Side-chain replacements in a minibinder against pyridoxal 5'-phosphate synthase

The target is pyridoxal 5'-phosphate synthase from Algiphilus sp.

Target sequence: MCPGRRRGRLSPSCGGARRHRGERSGDKERCATVLEEAMQKLRTMMEQAQLQGEAEYQSGALATASLGAQPSVRMVYVVHVEDNGPIFMASVHSGKGKQLIENPRVGLCLFWPQMQEQITLEGEAVLLDEAASDHYWKARLRDDQLGVWVSEAAQEDGEAAAPQQSLRAYRQRFRAVDVPRPESWRAFRIAPELIRFWSTGWHRLRNRVCYTRGQGDHWSVSEEQP

Starting binder sequence: MSPFAPTREQLREAARGVLRFLEREGPDASPAELMILIIAYMYRSDDPHAPFVYSYARRLYDRGELKEPEHVMAFVRRLAS

The predicted pose of the binder on its target:
Amino acid sequence: MCPGRRRGRLSPSCGGARRHRGERSGDKERCATVLEEAMQKLRTMMEQAQLQGEAEYQSGALATASLGAQPSVRMVYVVHVEDNGPIFMASVHSGKGKQLIENPRVGLCLFWPQMQEQITLEGEAVLLDEAASDHYWKARLRDDQLGVWVSEAAQEDGEAAAPQQSLRAYRQRFRAVDVPRPESWRAFRIAPELIRFWSTGWHRLRNRVCYTRGQGDHWSVSEEQP
Amino acid sequence: MSPFAPTREQLREAARGVLRFLEREGPDASPAELMILIIAYMYRSDDPHAPFVYSYARRLYDRGELKEPEHVMAFVRRLAS
Repeated sequence: MCPGRRRGRLSPSCGGARRHRGERSGDKERCATVLEEAMQKLRTMMEQAQLQGEAEYQSGALATASLGAQPSVRMVYVVHVEDNGPIFMASVHSGKGKQLIENPRVGLCLFWPQMQEQITLEGEAVLLDEAASDHYWKARLRDDQLGVWVSEAAQEDGEAAAPQQSLRAYRQRFRAVDVPRPESWRAFRIAPELIRFWSTGWHRLRNRVCYTRGQGDHWSVSEEQP
Repeated sequence: MSPFAPTREQLREAARGVLRFLEREGPDASPAELMILIIAYMYRSDDPHAPFVYSYARRLYDRGELKEPEHVMAFVRRLAS
């Protein structure tokens, strides 16, 4: 059982900036609570997407790049949204896992066509430790965990077993225990620097709410009209 | 307008990949086993539309509409056609 933590009551005050004027319309708190608000907004929208029956409400397009700026994009599954960023899991032996280790700069796009909502996040992927990876692994359904193991079997030395044979072997191997996480299967958190919420809604209006990280964890919030 | 919903052609191609993977299992796999095997294919494939094949099959499976292995295979074949 994990020890509990007492809740911090107050946000830290935002750091001082050499600003001629800080009275621009739309300025908000510039501390960590602004990021937490953006993440809560994201969680709320994901819950709404689920309730509206979006088939892939947790799936998003993840953009990565080599150090030479060669881009690559693929779908990832957002397993959770922490107060400081969304979490996804991937094999560190996969193409995207290797790219993330080489260059942590990422973009993520979530789009829910029934809700007509889009969220983009830009920032860095942070490889989480083994304990965090185990934490998110334990929340997965057993079928998903076994699916991961069968998918990893294609990387065994020698001849790959037929997928059904591998599945049955793993079910027997783990029949009396929880399915362990493969060591290569790790959690990453996206630490956002720019977050955009774009909505056309039922009324065909376009709104963009932008959260931008400035110096020293200071955040600004702005709205953009079409 | 939806950039993330697959076109019929994209879904067909993803389903063909799933189908080839599943055909090695034959009729001995249960519907539950076939669902796990689709998950395994989803994780090993670079096809961004494989998760949609899984999601659509999973929805029918959870509603009890895919009770026999043949129901799962027929659904995937229909998407692949």

All structures and outcomes are computed predictions, with no laboratory measurement behind them.

1. The mutant P31A/A32H/Y43L outperforms the starting design in silico and becomes the baseline. In the binder's second helix, His32 packs against and hydrogen-bonds to target Asp143, where alanine had no lasting contact. Leu43 gives up the tyrosine's hydrogen bond to target Arg140 and its packing with Trp185, resting instead against Val148 and Ser151. Position 31 has no stable partner before or after. This comparison alone cannot apportion the gain.

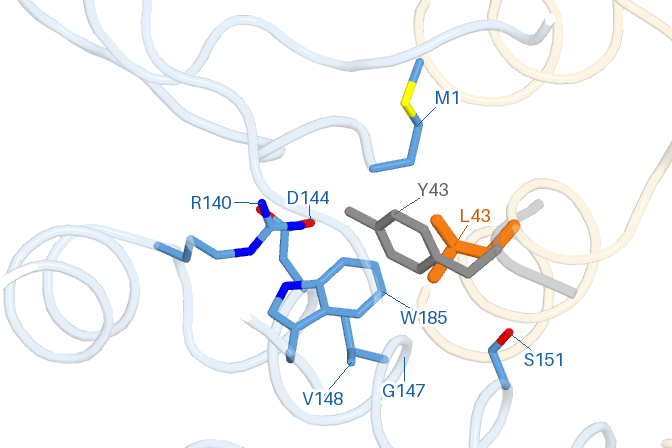
Y43L, with the old side chain in gray, the new one in orange and target residues, including Arg140, Val148, Ser151 and Trp185, in blue. Here and below, any dashes link polar atoms that lie close in one sampled model; a bond that most other predictions lack is treated as absent in the text.

2. R59L ranks about level with the baseline and is not retained. Arg59, in the binder's third helix, only grazes target Gly53 and Ala55, so little appears to be lost when leucine makes no lasting contact. Elsewhere, binder Pro48 gains packing against target Met75.

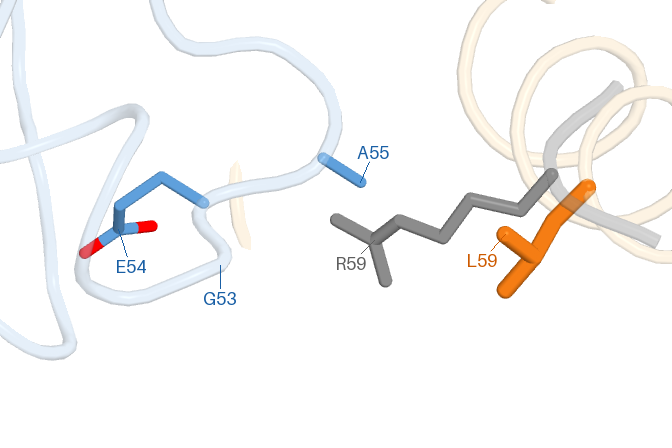
R59L beside target Gly53, Glu54 and Ala55.

3. A29E is expected to reduce affinity. The binder's loop alanine lightly touches target Gln164 and Arg168, whereas glutamate forms a salt bridge with Arg168. However, binder Glu33 loses its own salt bridge and packing with that arginine, suggesting that the new carboxylate displaces a more useful partner.

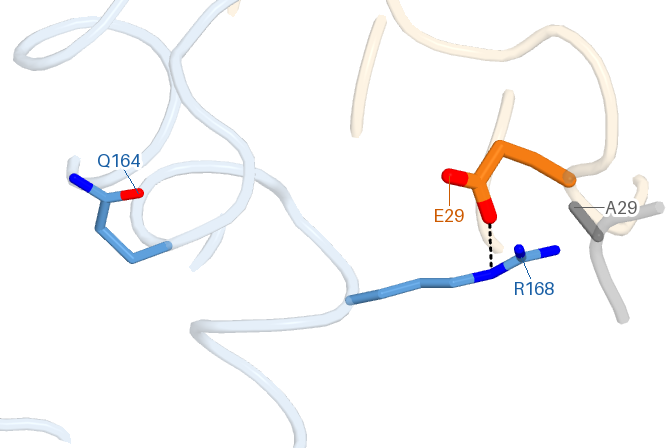
A29E with target Gln164 and Arg168.

4. The reversion L43Y leaves predicted affinity essentially unchanged, and Leu43 stays. Leucine lies against target Val148 and Ser151, while tyrosine hydrogen-bonds to Arg140 and Asp144 and packs with Asp144, Val148 and Trp185. Since either serves, the first mutant's gain probably comes from P31A/A32H, with the contacts pointing to His32.

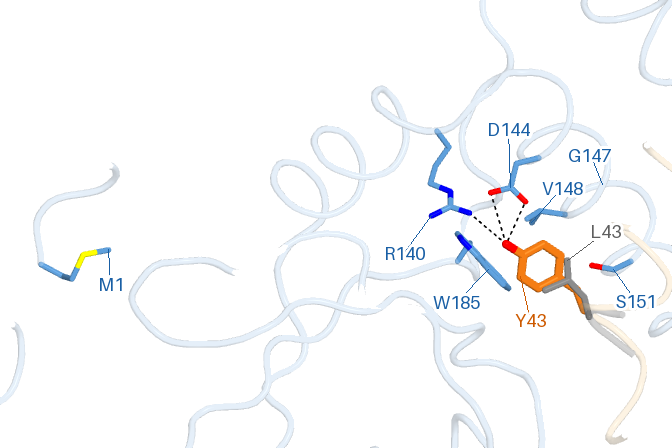
L43Y among target Arg140, Asp144, Val148, Ser151 and Trp185.

5. I39R ranks far worse. Ile39, in the binder's second helix, sits against target Asp143, Asp144 and Gly147, but the arginine mutant cannot be placed reliably on the target. Although the aspartates might seem to invite a positive charge, the site probably needs a compact shape that fits the helix surface beside the glycine.

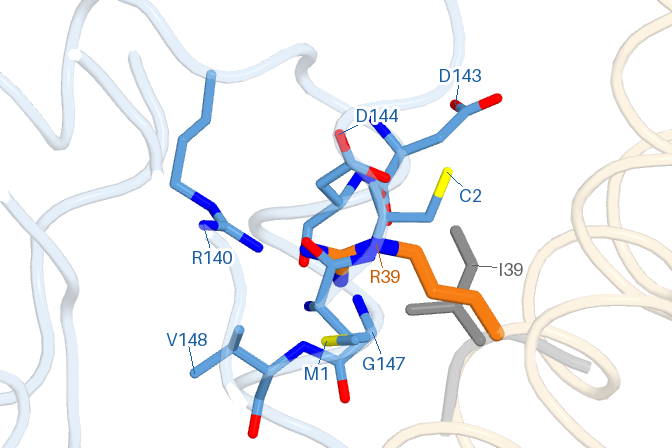
I39R superimposed on the baseline pose, near target Asp143, Asp144 and Gly147.

6. A29Q/R44S/S55E underperforms the baseline in silico. Binder Gln29 only brushes target Arg168, and Ser44 keeps the arginine's contact with target Ser151 but no longer reaches Ala154. In the third helix, Glu55 replaces a hydrogen bond to target Glu56 with packing on Ala55 and Glu56, bringing like charges together. Binder Phe21, Glu25 and Leu37 also lose target Pro163, although Glu25 gains hydrogen bonds to target Ser166. Repulsion and lost packing are both plausible causes.

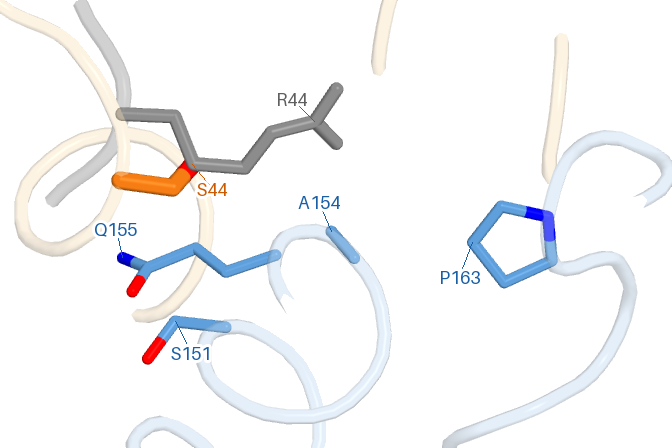
R44S near target Ser151 and Ala154.

7. M42Q/R44H/P51I is expected to reduce affinity. Binder position 42 has no persistent contact as either residue. His44 moves from target Ser151 and Ala154 to Gln155, and Ile51 packs against target Glu56, which proline only skims. This mutant and the previous one both remove Arg44, hinting at its value, but neither isolates it.

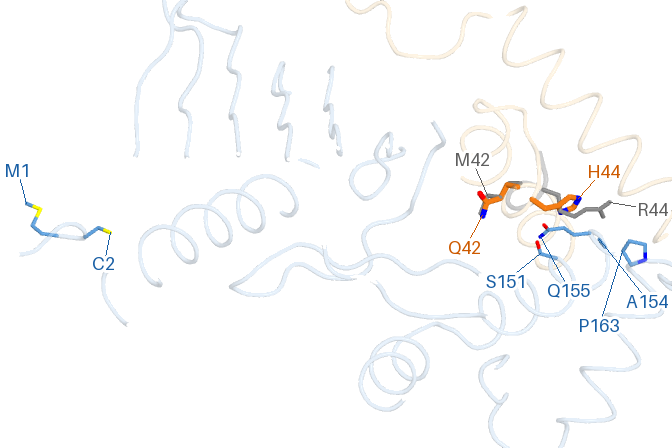
R44H and M42Q, with target residues including Ser151, Ala154 and Gln155.

8. With I39L, the design ranks far worse. Leucine keeps target Asp144 but loses Asp143 and Gly147. The salt bridge from binder Arg58 to target Asp143 also disappears, as does packing of binder Glu33 and Arg44 on target Arg168 and Ser151, respectively. New contacts between binder Glu25 and target Gln164 do not compensate. Because leucine and isoleucine are isomers, the fit appears to depend on where the side chain branches.

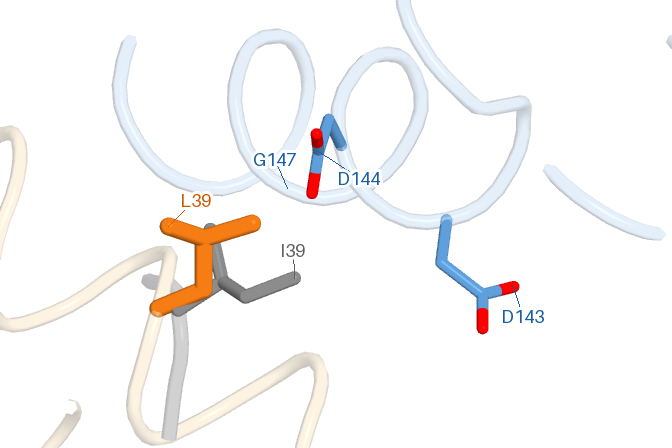
I39L against target Asp143, Asp144 and Gly147.

9. A40M underperforms in silico. Ala40, in the binder's second helix, touches target Val150, and methionine extends to Ser151 and Pro163 as well. The added contacts do not explain the decline, though a long side chain may keep the helices from seating closely.

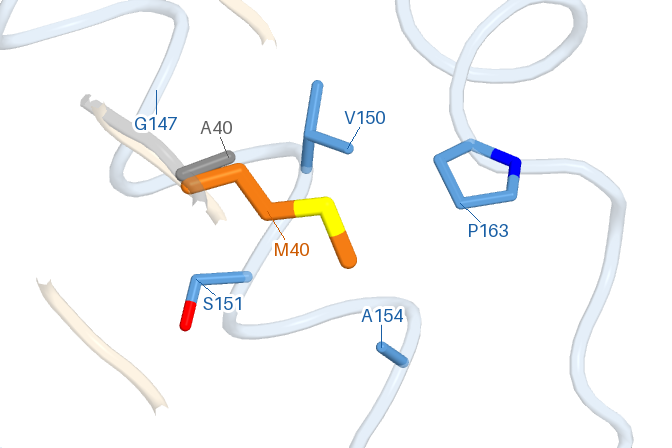
A40M with target Val150, Ser151 and Pro163.

10. L37Y ranks worse than the baseline. In the same binder helix, tyrosine preserves leucine's packing on target Pro163, Gln164 and Leu167 and adds hydrogen bonds to the backbone of the first two. No lost contact accounts for the result; the ring's bulk or the cost of burying a hydroxyl may be responsible.

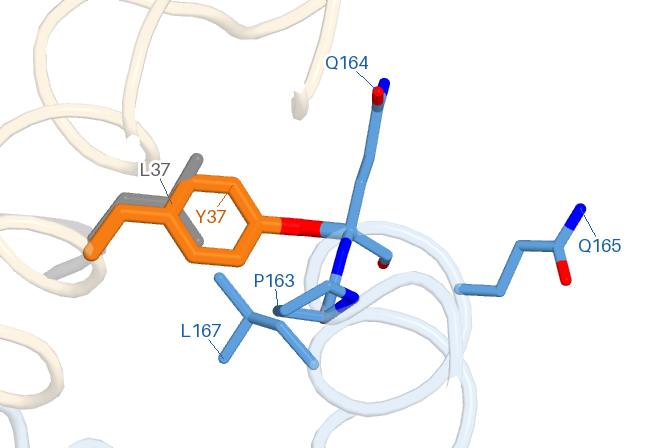
L37Y beside target Pro163, Gln164 and Leu167.

11. L43R/F52R/R59Q is expected to reduce affinity sharply, and no dependable binding arrangement emerges. In the baseline, binder Leu43 packs with target Val148 and Ser151, and binder Phe52 with target Glu56. Since position 59 tolerates leucine, charging the two hydrophobic positions is the likelier cause, though their effects cannot be separated.

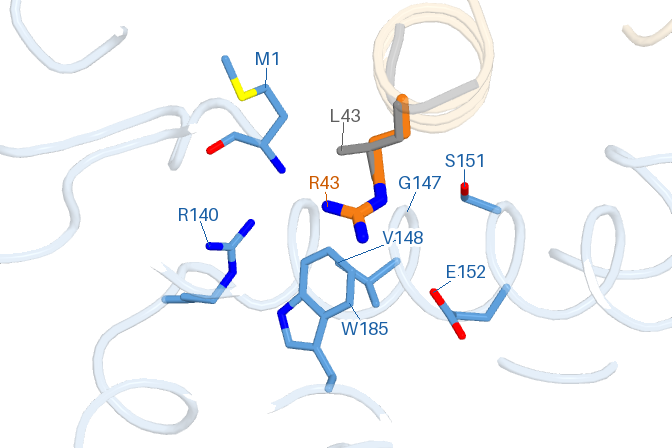
L43R overlaid on the baseline pose, near target Val148, Ser151 and Trp185.

12. E25Y/I39L/A40M ranks far worse, and its placement on the target is uncertain. It alters Glu25, which packs on target Pro163 from the binder's first helix, alongside two replacements that are each unfavorable alone. Those two could suffice, so the effect of E25Y is unknown.

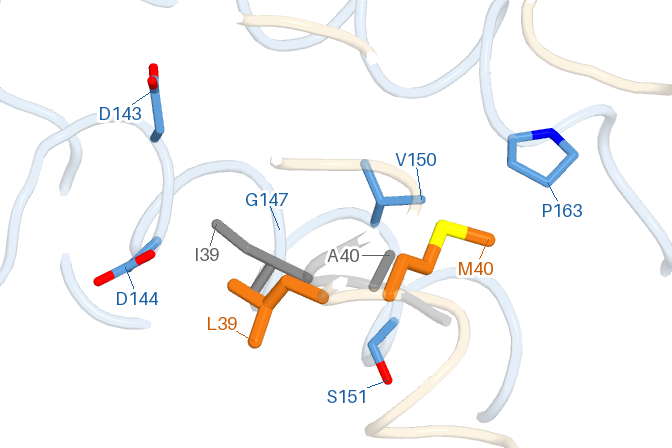
A40M and I39L with target Asp143, Asp144, Gly147 and Val150.

13. S2Y performs about as well as the baseline in silico and is set aside. Near the binder's N terminus, serine rests on target Pro113, whereas tyrosine only grazes Phe111. This loop position appears to contribute little.

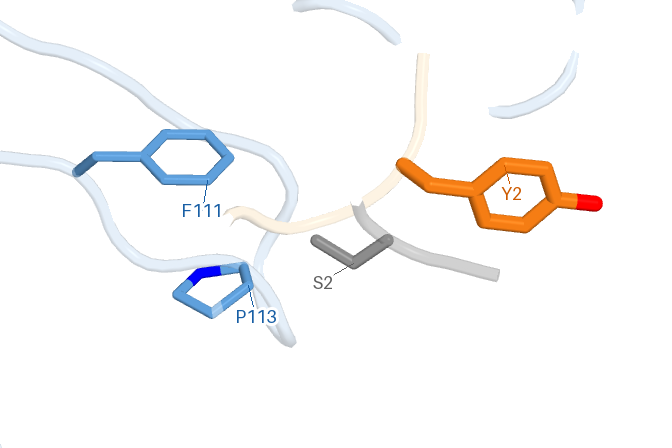
S2Y near target Phe111 and Pro113.

14. G26A is expected to enhance affinity and is carried into the baseline. Either residue makes only glancing contact with target Gln164, but other binder residues gain partners. Asp28 adds a hydrogen bond to target Gln164 and a salt bridge to Arg168, while binder His32 hydrogen-bonds to target Arg171. Alanine restricts the backbone more than glycine does, so it may steady the loop and help position these side chains.

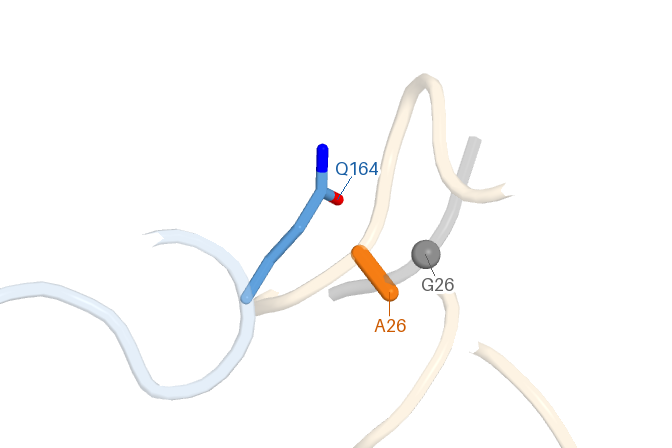
G26A beside target Gln164.

15. I39M/P48L/P51Y underperforms the new baseline in silico by a wide margin. Binder Leu48 adds target Arg74 to the existing Met75 contact, and binder Tyr51 reaches beyond target Glu56 to Met75 and Ser59, hydrogen-bonding to the latter. Met39, however, loses target Asp143 and Gly147. Binder Arg58 loses its salt bridge, and Phe52 its packing on target Ala55. The resemblance to I39L implicates position 39, although I39M is not tested alone.

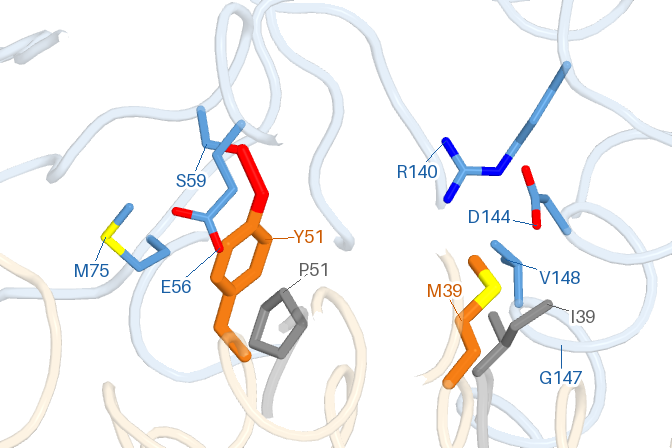
I39M and P51Y with target Glu56, Ser59, Met75, Asp144 and Gly147.

The best design overall carries G26A/P31A/A32H/Y43L and ranks far better than the start.

Final sequence: MSPFAPTREQLREAARGVLRFLEREAPDASAHELMILIIAYMLRSDDPHAPFVYSYARRLYDRGELKEPEHVMAFVRRLAS

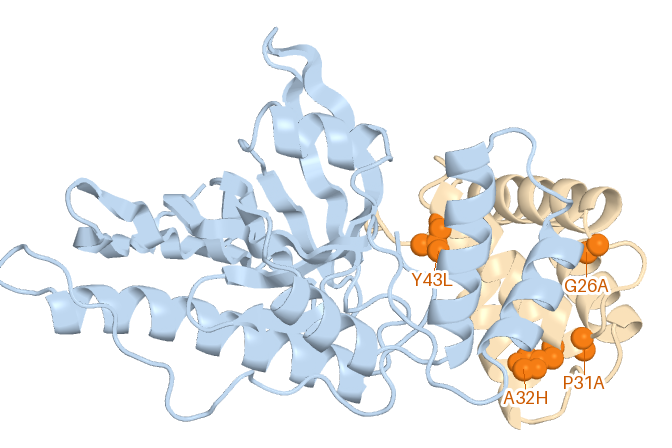
The final complex, with the target in pale blue, the binder in pale orange and side chains differing from the start as orange spheres.

The predictions favor a binder helix whose closely fitted aliphatic face meets the target's helices. Ile39 is the most sensitive position tested, lying against target Asp143, Asp144 and Gly147. Beside it, binder Ile36 and Leu37 cover target Leu167, a small Ala40 faces target Val150, and either leucine or tyrosine at 43 covers target Val148. Binder Arg44 and Phe52 extend the packing, though neither is tested alone.

Around this core, the favored design pairs binder His32 and Arg58 with target Asp143, binder Asp28 and Glu33 with target Arg168, and a neutral binder Ser55 with target Glu56. Alanine is preferred to glycine at loop position 26. The predictions argue against replacing Ile39, enlarging positions 37 or 40, or adding a competing acid at 29. Less certainly, they also disfavor an acid at 55 and arginine at 43 or 52.